Side-chain changes in a nanobody designed against a Pseudoxanthomonas DUF4019 domain-containing protein

Target sequence: MAAMRFIKAIERGQHGVLWDAASDAIRTSTPRDLFISSLAHRHHVLGRGLGRRWTAVRVDQPVRADRLPGTYALLEFSVSFGEGARHREMVTLRREEQGIWRLAGYGIRAA

Starting nanobody sequence: EVQLVESGGGVVQPGGSLRLSCVASRILSEYDIMAWYRQTPGNQRDWLATILSEGITYYADSVKGRFTVSRDNAKNTVYLQMNSLRPEDTALYYCRDMDFEYWGQGTLVTVSS

This is the structural model for those sequences.
């Protein structure tokens, strides 16, 4: 599953590789240094996820001024970090021309 | 599901200052990354500033030195202090949770003599 590959890369600190493989949806809306620093910051503060469970998926083709057109998948996971409460971890993927899903977003929320 | 509400926009003369606020409907924490964007008619939204945590901030070149982003997690609020405003700063200003799913409705800033 592509989402788990991206999550594992984030946890391994491979943020530059993630940028190189990210969808144009990220690369056109976010400076590279900000992308890398944001992921590094979250990894530093939160650490490695434990007990991750896939809880939801939504696939749509949004028409929004703030997004590139295309097919998007939003995957949500329930996860804990350290001794803390559960979080909602969200991975957004965009389908590229060859049917390959590339990273288009990553977010974490307290549950 | 998450709501972001911007406020503090208005009309100001060139050289003036405004402080924008963005109140989130959920608890903000140190790992929540928040940003400000602006948009003029017919254009895509332009990134302006991002705050990773208090004291860790990034700015677009066009606003660096004039705008300051800050946050008060106890109030679930992010601020944008805008100084030395120019007519080209006239735009609709948006707060963004860096999860691209969540944007506010925007607050209008007009800089005119």
């Amino acid at each position: 599953m592509a989402a788990m590959r991206f999550i594992k890369a984030i946890e391994r600190g491979q943020h530059g590789v993630l940028w190189d493989a990210a969808s144009d949806a990220i690369r056109t809306s976010t400076p590279r240094d900000l992308f890398i620093s944001s992921l590094a910051h979250r990894h530093h503060v939160l650490g490695r996820g434990l007990g991750r469970r896939w809880t939801a998926v939504r696939v749509d083709q949004p028409v929004r001024a703030d997004r590139l057109p295309g097919t998007y998948a939003l995957l949500e996971f329930s996860v804990s970090f350290g001794e803390g409460a559960r979080h909602r971890e969200m991975v957004t993927l965009r389908r590229e021309e060859q049917g390959i899903w590339r990273l288009a977003g990553y977010g974490i929320r307290a549950a | 599901e998450v709501q972001l509400v911007e406020s503090g926009g208005g009309v100001v003369q060139p050289g003036g200052s405004l402080r924008l606020s963005c109140v989130a409907s959920r608890i903000l924490s140190e790992y929540d990354i928040m940003a400000w964007y602006r948009q003029t008619p017919g254009n895509q939204r332009d990134w302006l500033a991002t705050i990773l945590s208090e004291g860790i901030t990034y700015y677009a070149d066009s606003v660096k030195g004039r705008f300051t982003v800050s946050r008060d997690n106890a109030k679930n609020t992010v601020y944008l202090q805008m100084n030395s405003l120019r007519p080209e700063d006239t735009a609709l200003y948006y707060c963004r949770d860096m999860d691209f799913e969540y944007w506010g409705q925007g607050t209008l800033v007009t800089v005119s003599s």

The site on the target spanned helical residues such as Ser29, Leu34, His41 and Arg42, strand residues including Ala104 to Ala110, and a loop bearing Asp66 and Arg67. Nanobody numbering here is sequential along the chain. All structures and outcomes reflect a computational model's reading of the interface rather than laboratory measurement. Each step was built on and compared with the best design so far, the current lead.

The first step, p.Phe100Leu in CDR3, reduced predicted binding. The phenylalanine had rested against target Arg67, Thr92, Ala104 and Gly105, whereas the leucine variant could not be placed reliably. A flat ring may have covered this surface better than a smaller, branched side chain.

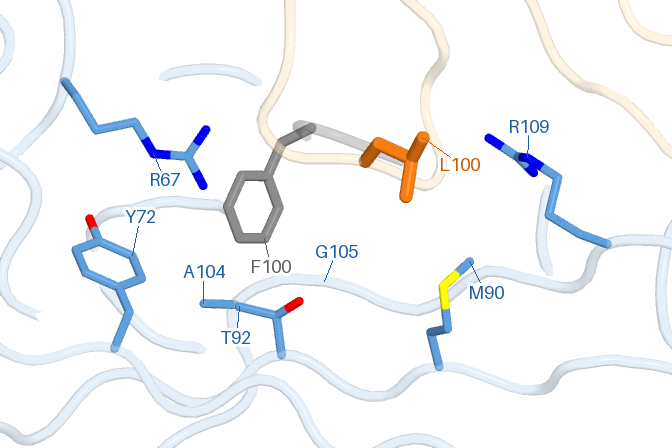
Position 100 in p.Phe100Leu, with the old side chain gray, the new one orange and target residues, including Thr92, Ala104 and Gly105, blue. These views use one predicted model apiece and draw its polar contacts as dashes; the text follows the consensus of the predictions, so the two can differ.

With p.Tyr58Met in CDR2, predicted binding improved greatly. Tyrosine had packed against target Leu34 and Ser37 and hydrogen-bonded to the serine. Methionine gave up that bond but kept the packing and reached target Asp33, perhaps because a flexible chain followed the helix more easily. Binder Asp32 also gained a salt bridge to target Arg109. This design became the current lead.

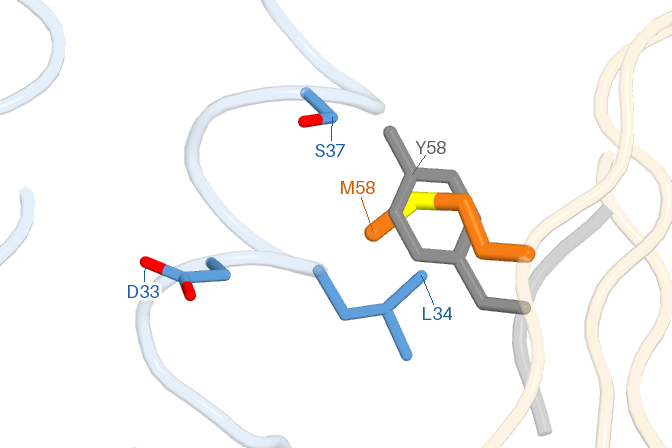
The p.Tyr58Met mutation beside target Asp33, Leu34 and Ser37.

Next, p.Met98Phe in CDR3 reduced predicted binding. Methionine had touched target Leu34, but the ring lay against target Ser38 instead, and the binder's Asp32 salt bridge disappeared. The rigid ring apparently could not reproduce methionine's fit.

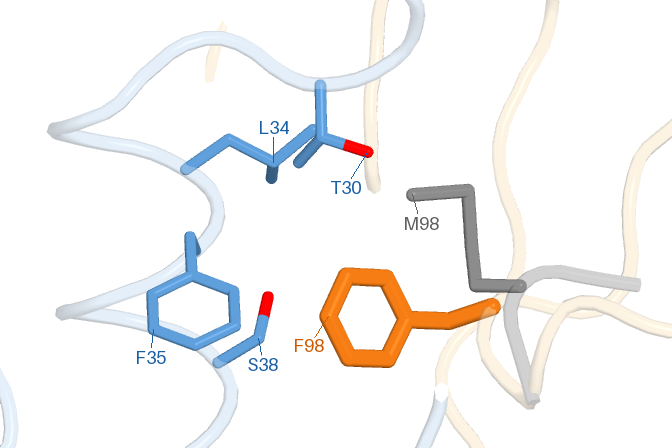
The p.Met98Phe mutation near target Leu34 and Ser38.

At the same position, p.Met98Asn sharply reduced predicted binding. The short, polar asparagine found no lasting partner, and the Asp32 bridge was again lost. Together, the two variants suggested a need for both nonpolar character and flexibility. Methionine stayed.

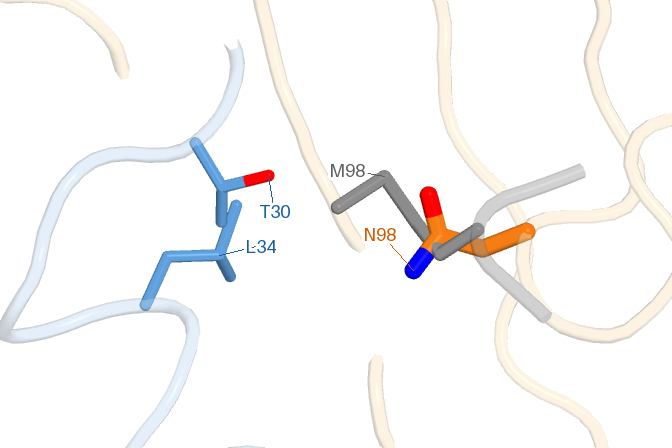
The p.Met98Asn mutation near target Thr30 and Leu34.

Predicted binding was greatly reduced by p.Ser53Asn in CDR2. Serine had hydrogen-bonded to target His41, while the variant yielded no dependable model of the complex. Asparagine can also form hydrogen bonds, so its extra size or different geometry may have been the obstacle.

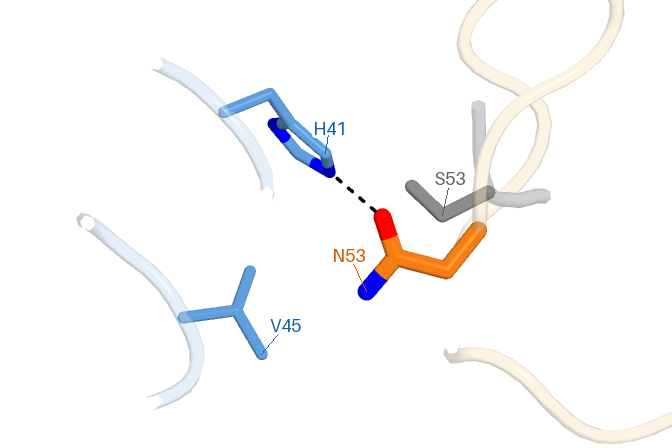
The p.Ser53Asn mutation beside target His41 and Val45.

Combining p.Tyr31Trp in CDR1 with p.Met58Phe in CDR2 strongly reduced predicted binding. In the current lead, Tyr31 lay against target Leu46, His87 and Ile108, and Met58 against the target's Leu34 helix. With both enlarged, the binder's placement became uncertain. Crowding was plausible, but neither mutation could be blamed individually.

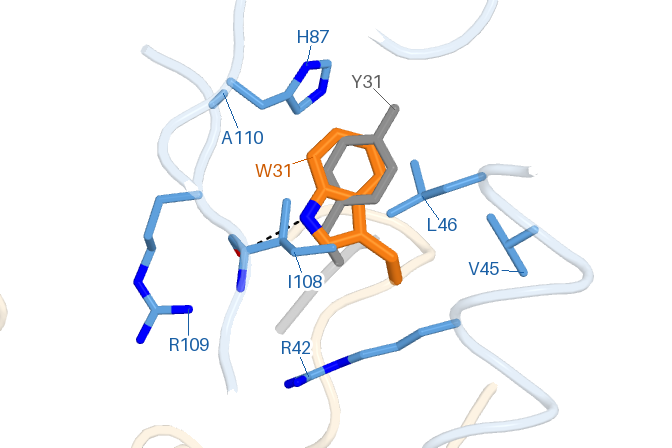
The p.Tyr31Trp mutation among target Arg42, Leu46, His87 and Ile108.

The CDR3 pair p.Asp97Asn and p.Asp99Ser reduced predicted binding. Both aspartates had formed salt bridges to target Arg109, and Asp99 had also paired with target Arg42 and packed against target Tyr106 and Gly107. Their neutral replacements only grazed the surface. Negative charge probably suited this arginine-rich patch, although the step did not separate the two contributions.

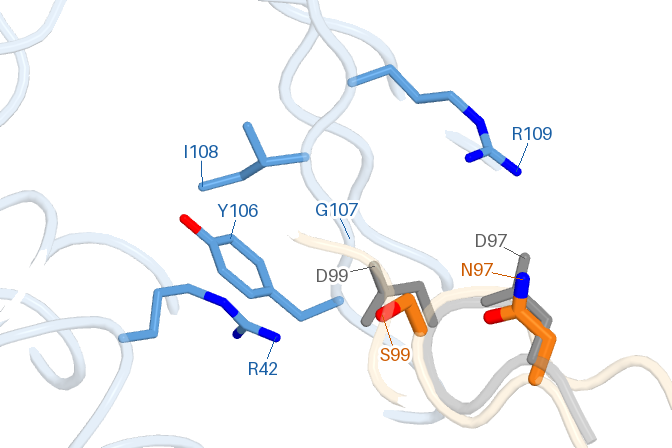
The p.Asp97Asn and p.Asp99Ser mutations near target Arg42, Tyr106 and Arg109.

When p.Ser29Glu in CDR1 was paired with p.Glu101Gln in CDR3, predicted binding improved. Binder Ser29 had made no consistent contact, and glutamate merely brushed target Ala110. Position 101 kept its backbone hydrogen bond to target Arg64. Elsewhere, binder Tyr31 regained a hydrogen bond to the target's Ala110 backbone, and binder Ser53 settled against target His41. These small changes did not reveal which mutation helped, and both passed into the current lead.

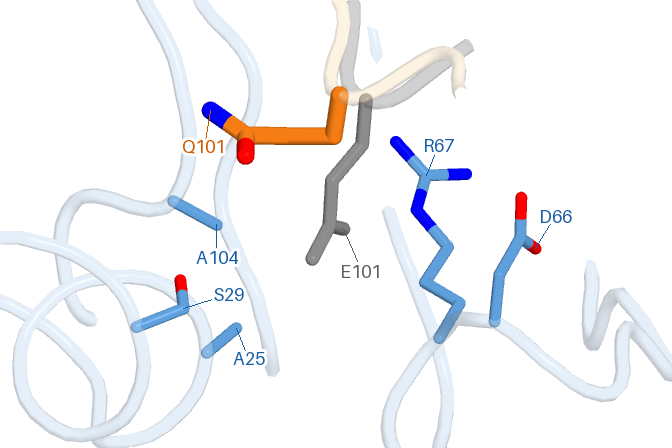
The p.Glu101Gln mutation near target Ala25, Asp66, Arg67 and Ala104.

The mutation p.Tyr31Phe improved predicted binding. Removing the hydroxyl cost hydrogen bonds to target His87 and Ala110, but the ring stayed against target Leu46 and Ile108 and added packing on target Arg42. Binder Glu29 took over the bond to the Ala110 backbone and leaned on target Arg109, although binder Ser53 lost touch with target His41. The ring, more than the hydroxyl, seemed to be what this largely nonpolar patch needed. Phe31 joined the current lead.

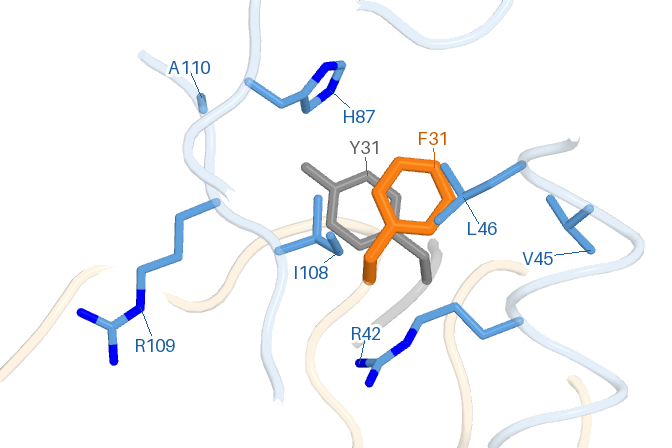
The p.Tyr31Phe mutation among target Arg42, Leu46, His87, Ile108 and Ala110.

A large reduction in predicted binding followed p.Phe31Gly. The backbone hydrogen bond to target Arg42 survived, but packing against target Arg42, Leu46 and Ile108 vanished with the ring. This supported the inference that the side chain's nonpolar surface mattered.

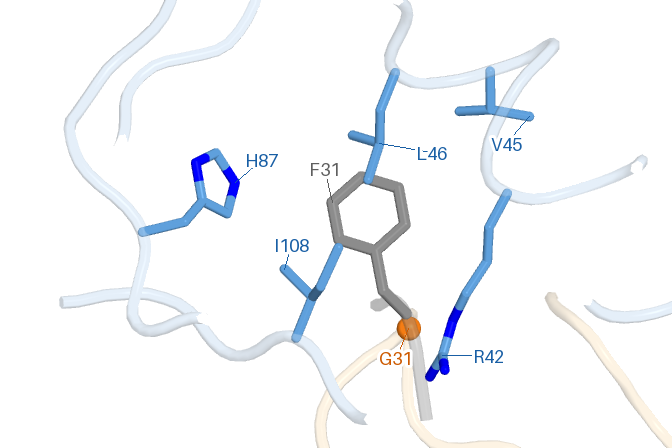
The p.Phe31Gly mutation near target Arg42, Leu46 and Ile108.

In CDR3, p.Arg96Ser greatly reduced predicted binding. Arginine had packed against target Ser29 and hydrogen-bonded to its backbone, its side chain and target Thr30. Serine held none of these contacts, presumably because it was too short to reach.

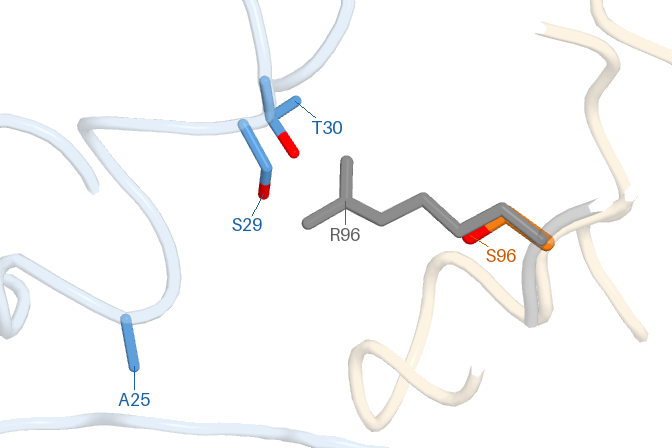
The p.Arg96Ser mutation near target Ser29 and Thr30.

For the reversion p.Met58Tyr, predicted binding was much reduced. Tyrosine still touched target Leu34 and Ser37 but not Ser38, which methionine had by then reached. Binder Arg96 and Phe100 also lost some packing. The preference for methionine thus held in two backgrounds, consistent with a flexible chain fitting better than a ring.

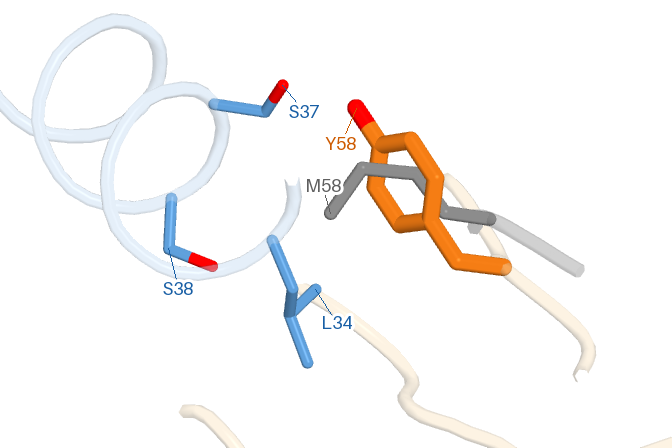
The p.Met58Tyr mutation beside target Leu34, Ser37 and Ser38.

The CDR1 mutation p.Arg26Leu reduced predicted binding. Binder Arg26 had packed against target Arg109 despite their like charges, whereas leucine made only glancing contact, and binder Glu29 also slipped off Arg109. Arginines can stack on one another, and the lost packing may have outweighed any relief of repulsion.

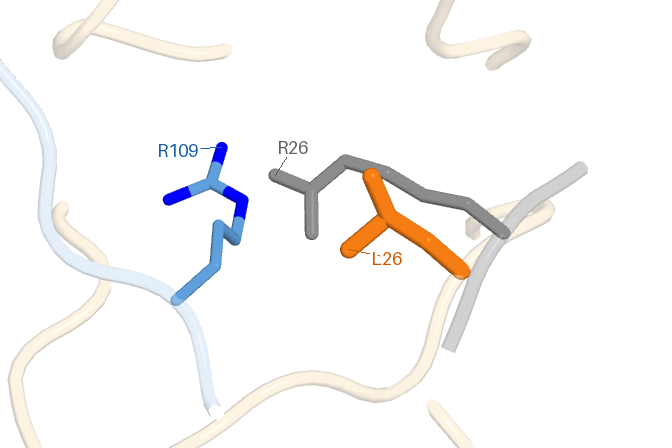
The p.Arg26Leu mutation beside target Arg109.

With p.Phe100Trp, predicted binding was heavily reduced. In the current lead, phenylalanine lay on target Met90 and along the Gly105 to Gly107 strand. Tryptophan kept Met90 but traded the strand contacts for target Arg109, while binder Glu29 lost its hold on that arginine. Given the earlier leucine result, this surface appeared selective for phenylalanine's size and shape.

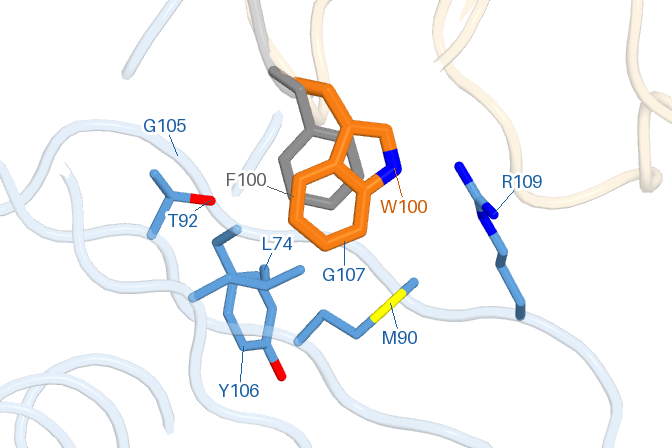
The p.Phe100Trp mutation among target Met90, Gly105, Tyr106, Gly107 and Arg109.

In CDR2, p.Leu52Phe greatly reduced predicted binding. The ring kept leucine's contacts with target Ser38 and His41 and added target Leu34 and Ser37. However, binder Met58 lost target Ser38, and binder Glu29 lost its packing on target Arg109 and its bond to Ala110. The added bulk may have disturbed the wider fit, so broader local contact was no guarantee of a gain.

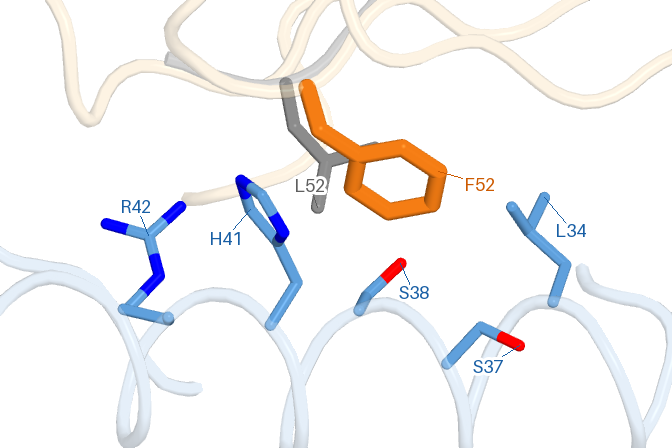
The p.Leu52Phe mutation against target Leu34, Ser37, Ser38 and His41.

Predicted binding improved with p.Ile56Lys, also in CDR2. Isoleucine had only skimmed target His41 and Val45. Lysine packed against His41, and binder Ser53 hydrogen-bonded to that histidine through both backbone and side chain. No salt bridge appeared, so lysine's reach was a likelier explanation than its charge. This variant became the current lead.

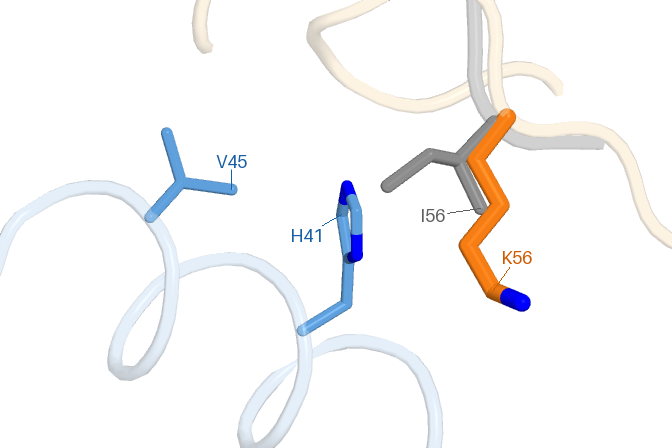
The p.Ile56Lys mutation beside target His41 and Val45.

The CDR3 mutation p.Tyr102Gly sharply reduced predicted binding. Tyrosine had packed against target Arg64 and Arg67 and hydrogen-bonded to the latter. Glycine retained none of this, and the nanobody shifted on the target. Aromatic rings pair well with arginine, and this one probably anchored the binder to the loop.

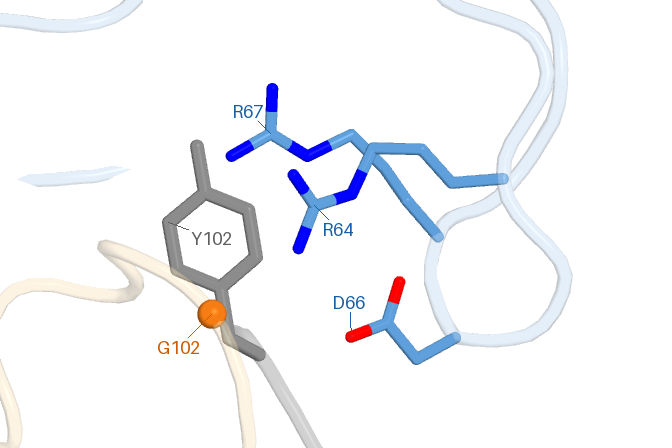
The p.Tyr102Gly mutation near target Arg64, Asp66 and Arg67.

Together, p.Arg96His and p.Gln101Thr in CDR3 greatly reduced predicted binding. Arg96 had bonded to target Ser29 and Thr30, while Gln101 had packed on target Ile26 and bonded to the target's Ala104 backbone. The variant had no reliable bound position. Both replacements were shorter and may have lacked the reach, though their effects could not be separated.

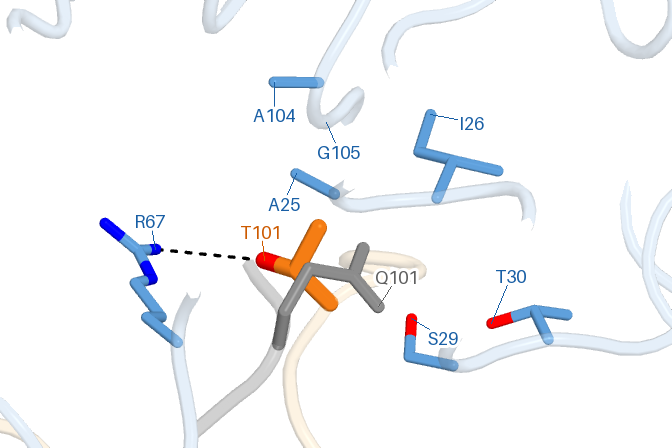
The p.Gln101Thr mutation near target Ile26, Ser29 and Ala104.

The best design overall carried p.Ser29Glu, p.Tyr31Phe, p.Ile56Lys, p.Tyr58Met and p.Glu101Gln. Its interface was modelled with confidence, and its predicted binding was greatly improved over the start.

Final nanobody sequence: EVQLVESGGGVVQPGGSLRLSCVASRILEEFDIMAWYRQTPGNQRDWLATILSEGKTMYADSVKGRFTVSRDNAKNTVYLQMNSLRPEDTALYYCRDMDFQYWGQGTLVTVSS

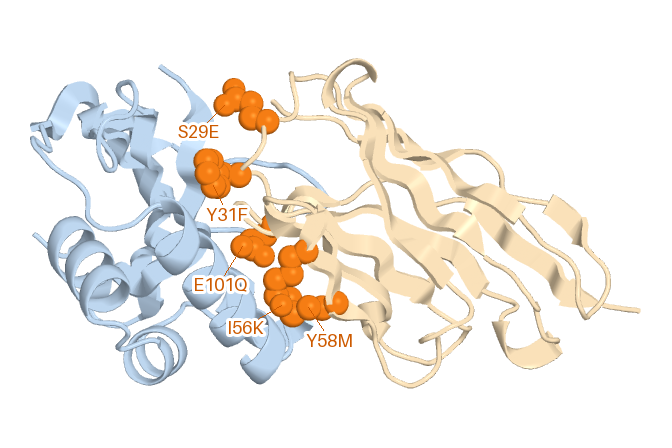
The final complex, with the target pale blue, the binder pale orange and side chains differing from the start shown as orange spheres.

The predictions favored aromatic rings at three binder positions: Phe31 against target Arg42 and Leu46, Phe100 on target Met90 and the Gly105 strand, and Tyr102 against target Arg64 and Arg67. Along the target surface from Thr30 to His41, they favored flexible methionines at binder positions 58 and 98, a modest leucine at 52, a small serine at 53 and a long lysine at 56. They also favored binder Arg96 reaching target Ser29 and Thr30, binder Arg26 resting on target Arg109, and keeping the binder's Asp97 and Asp99 near the target's arginines. Binder Glu29 and Gln101 were supported only as a pair. The changes to avoid were removing the anchoring rings, shortening Arg96 or Met98, neutralizing both aspartates, swapping Phe100 for leucine or tryptophan, enlarging Ser53, and placing rings at 52, 58 or 98.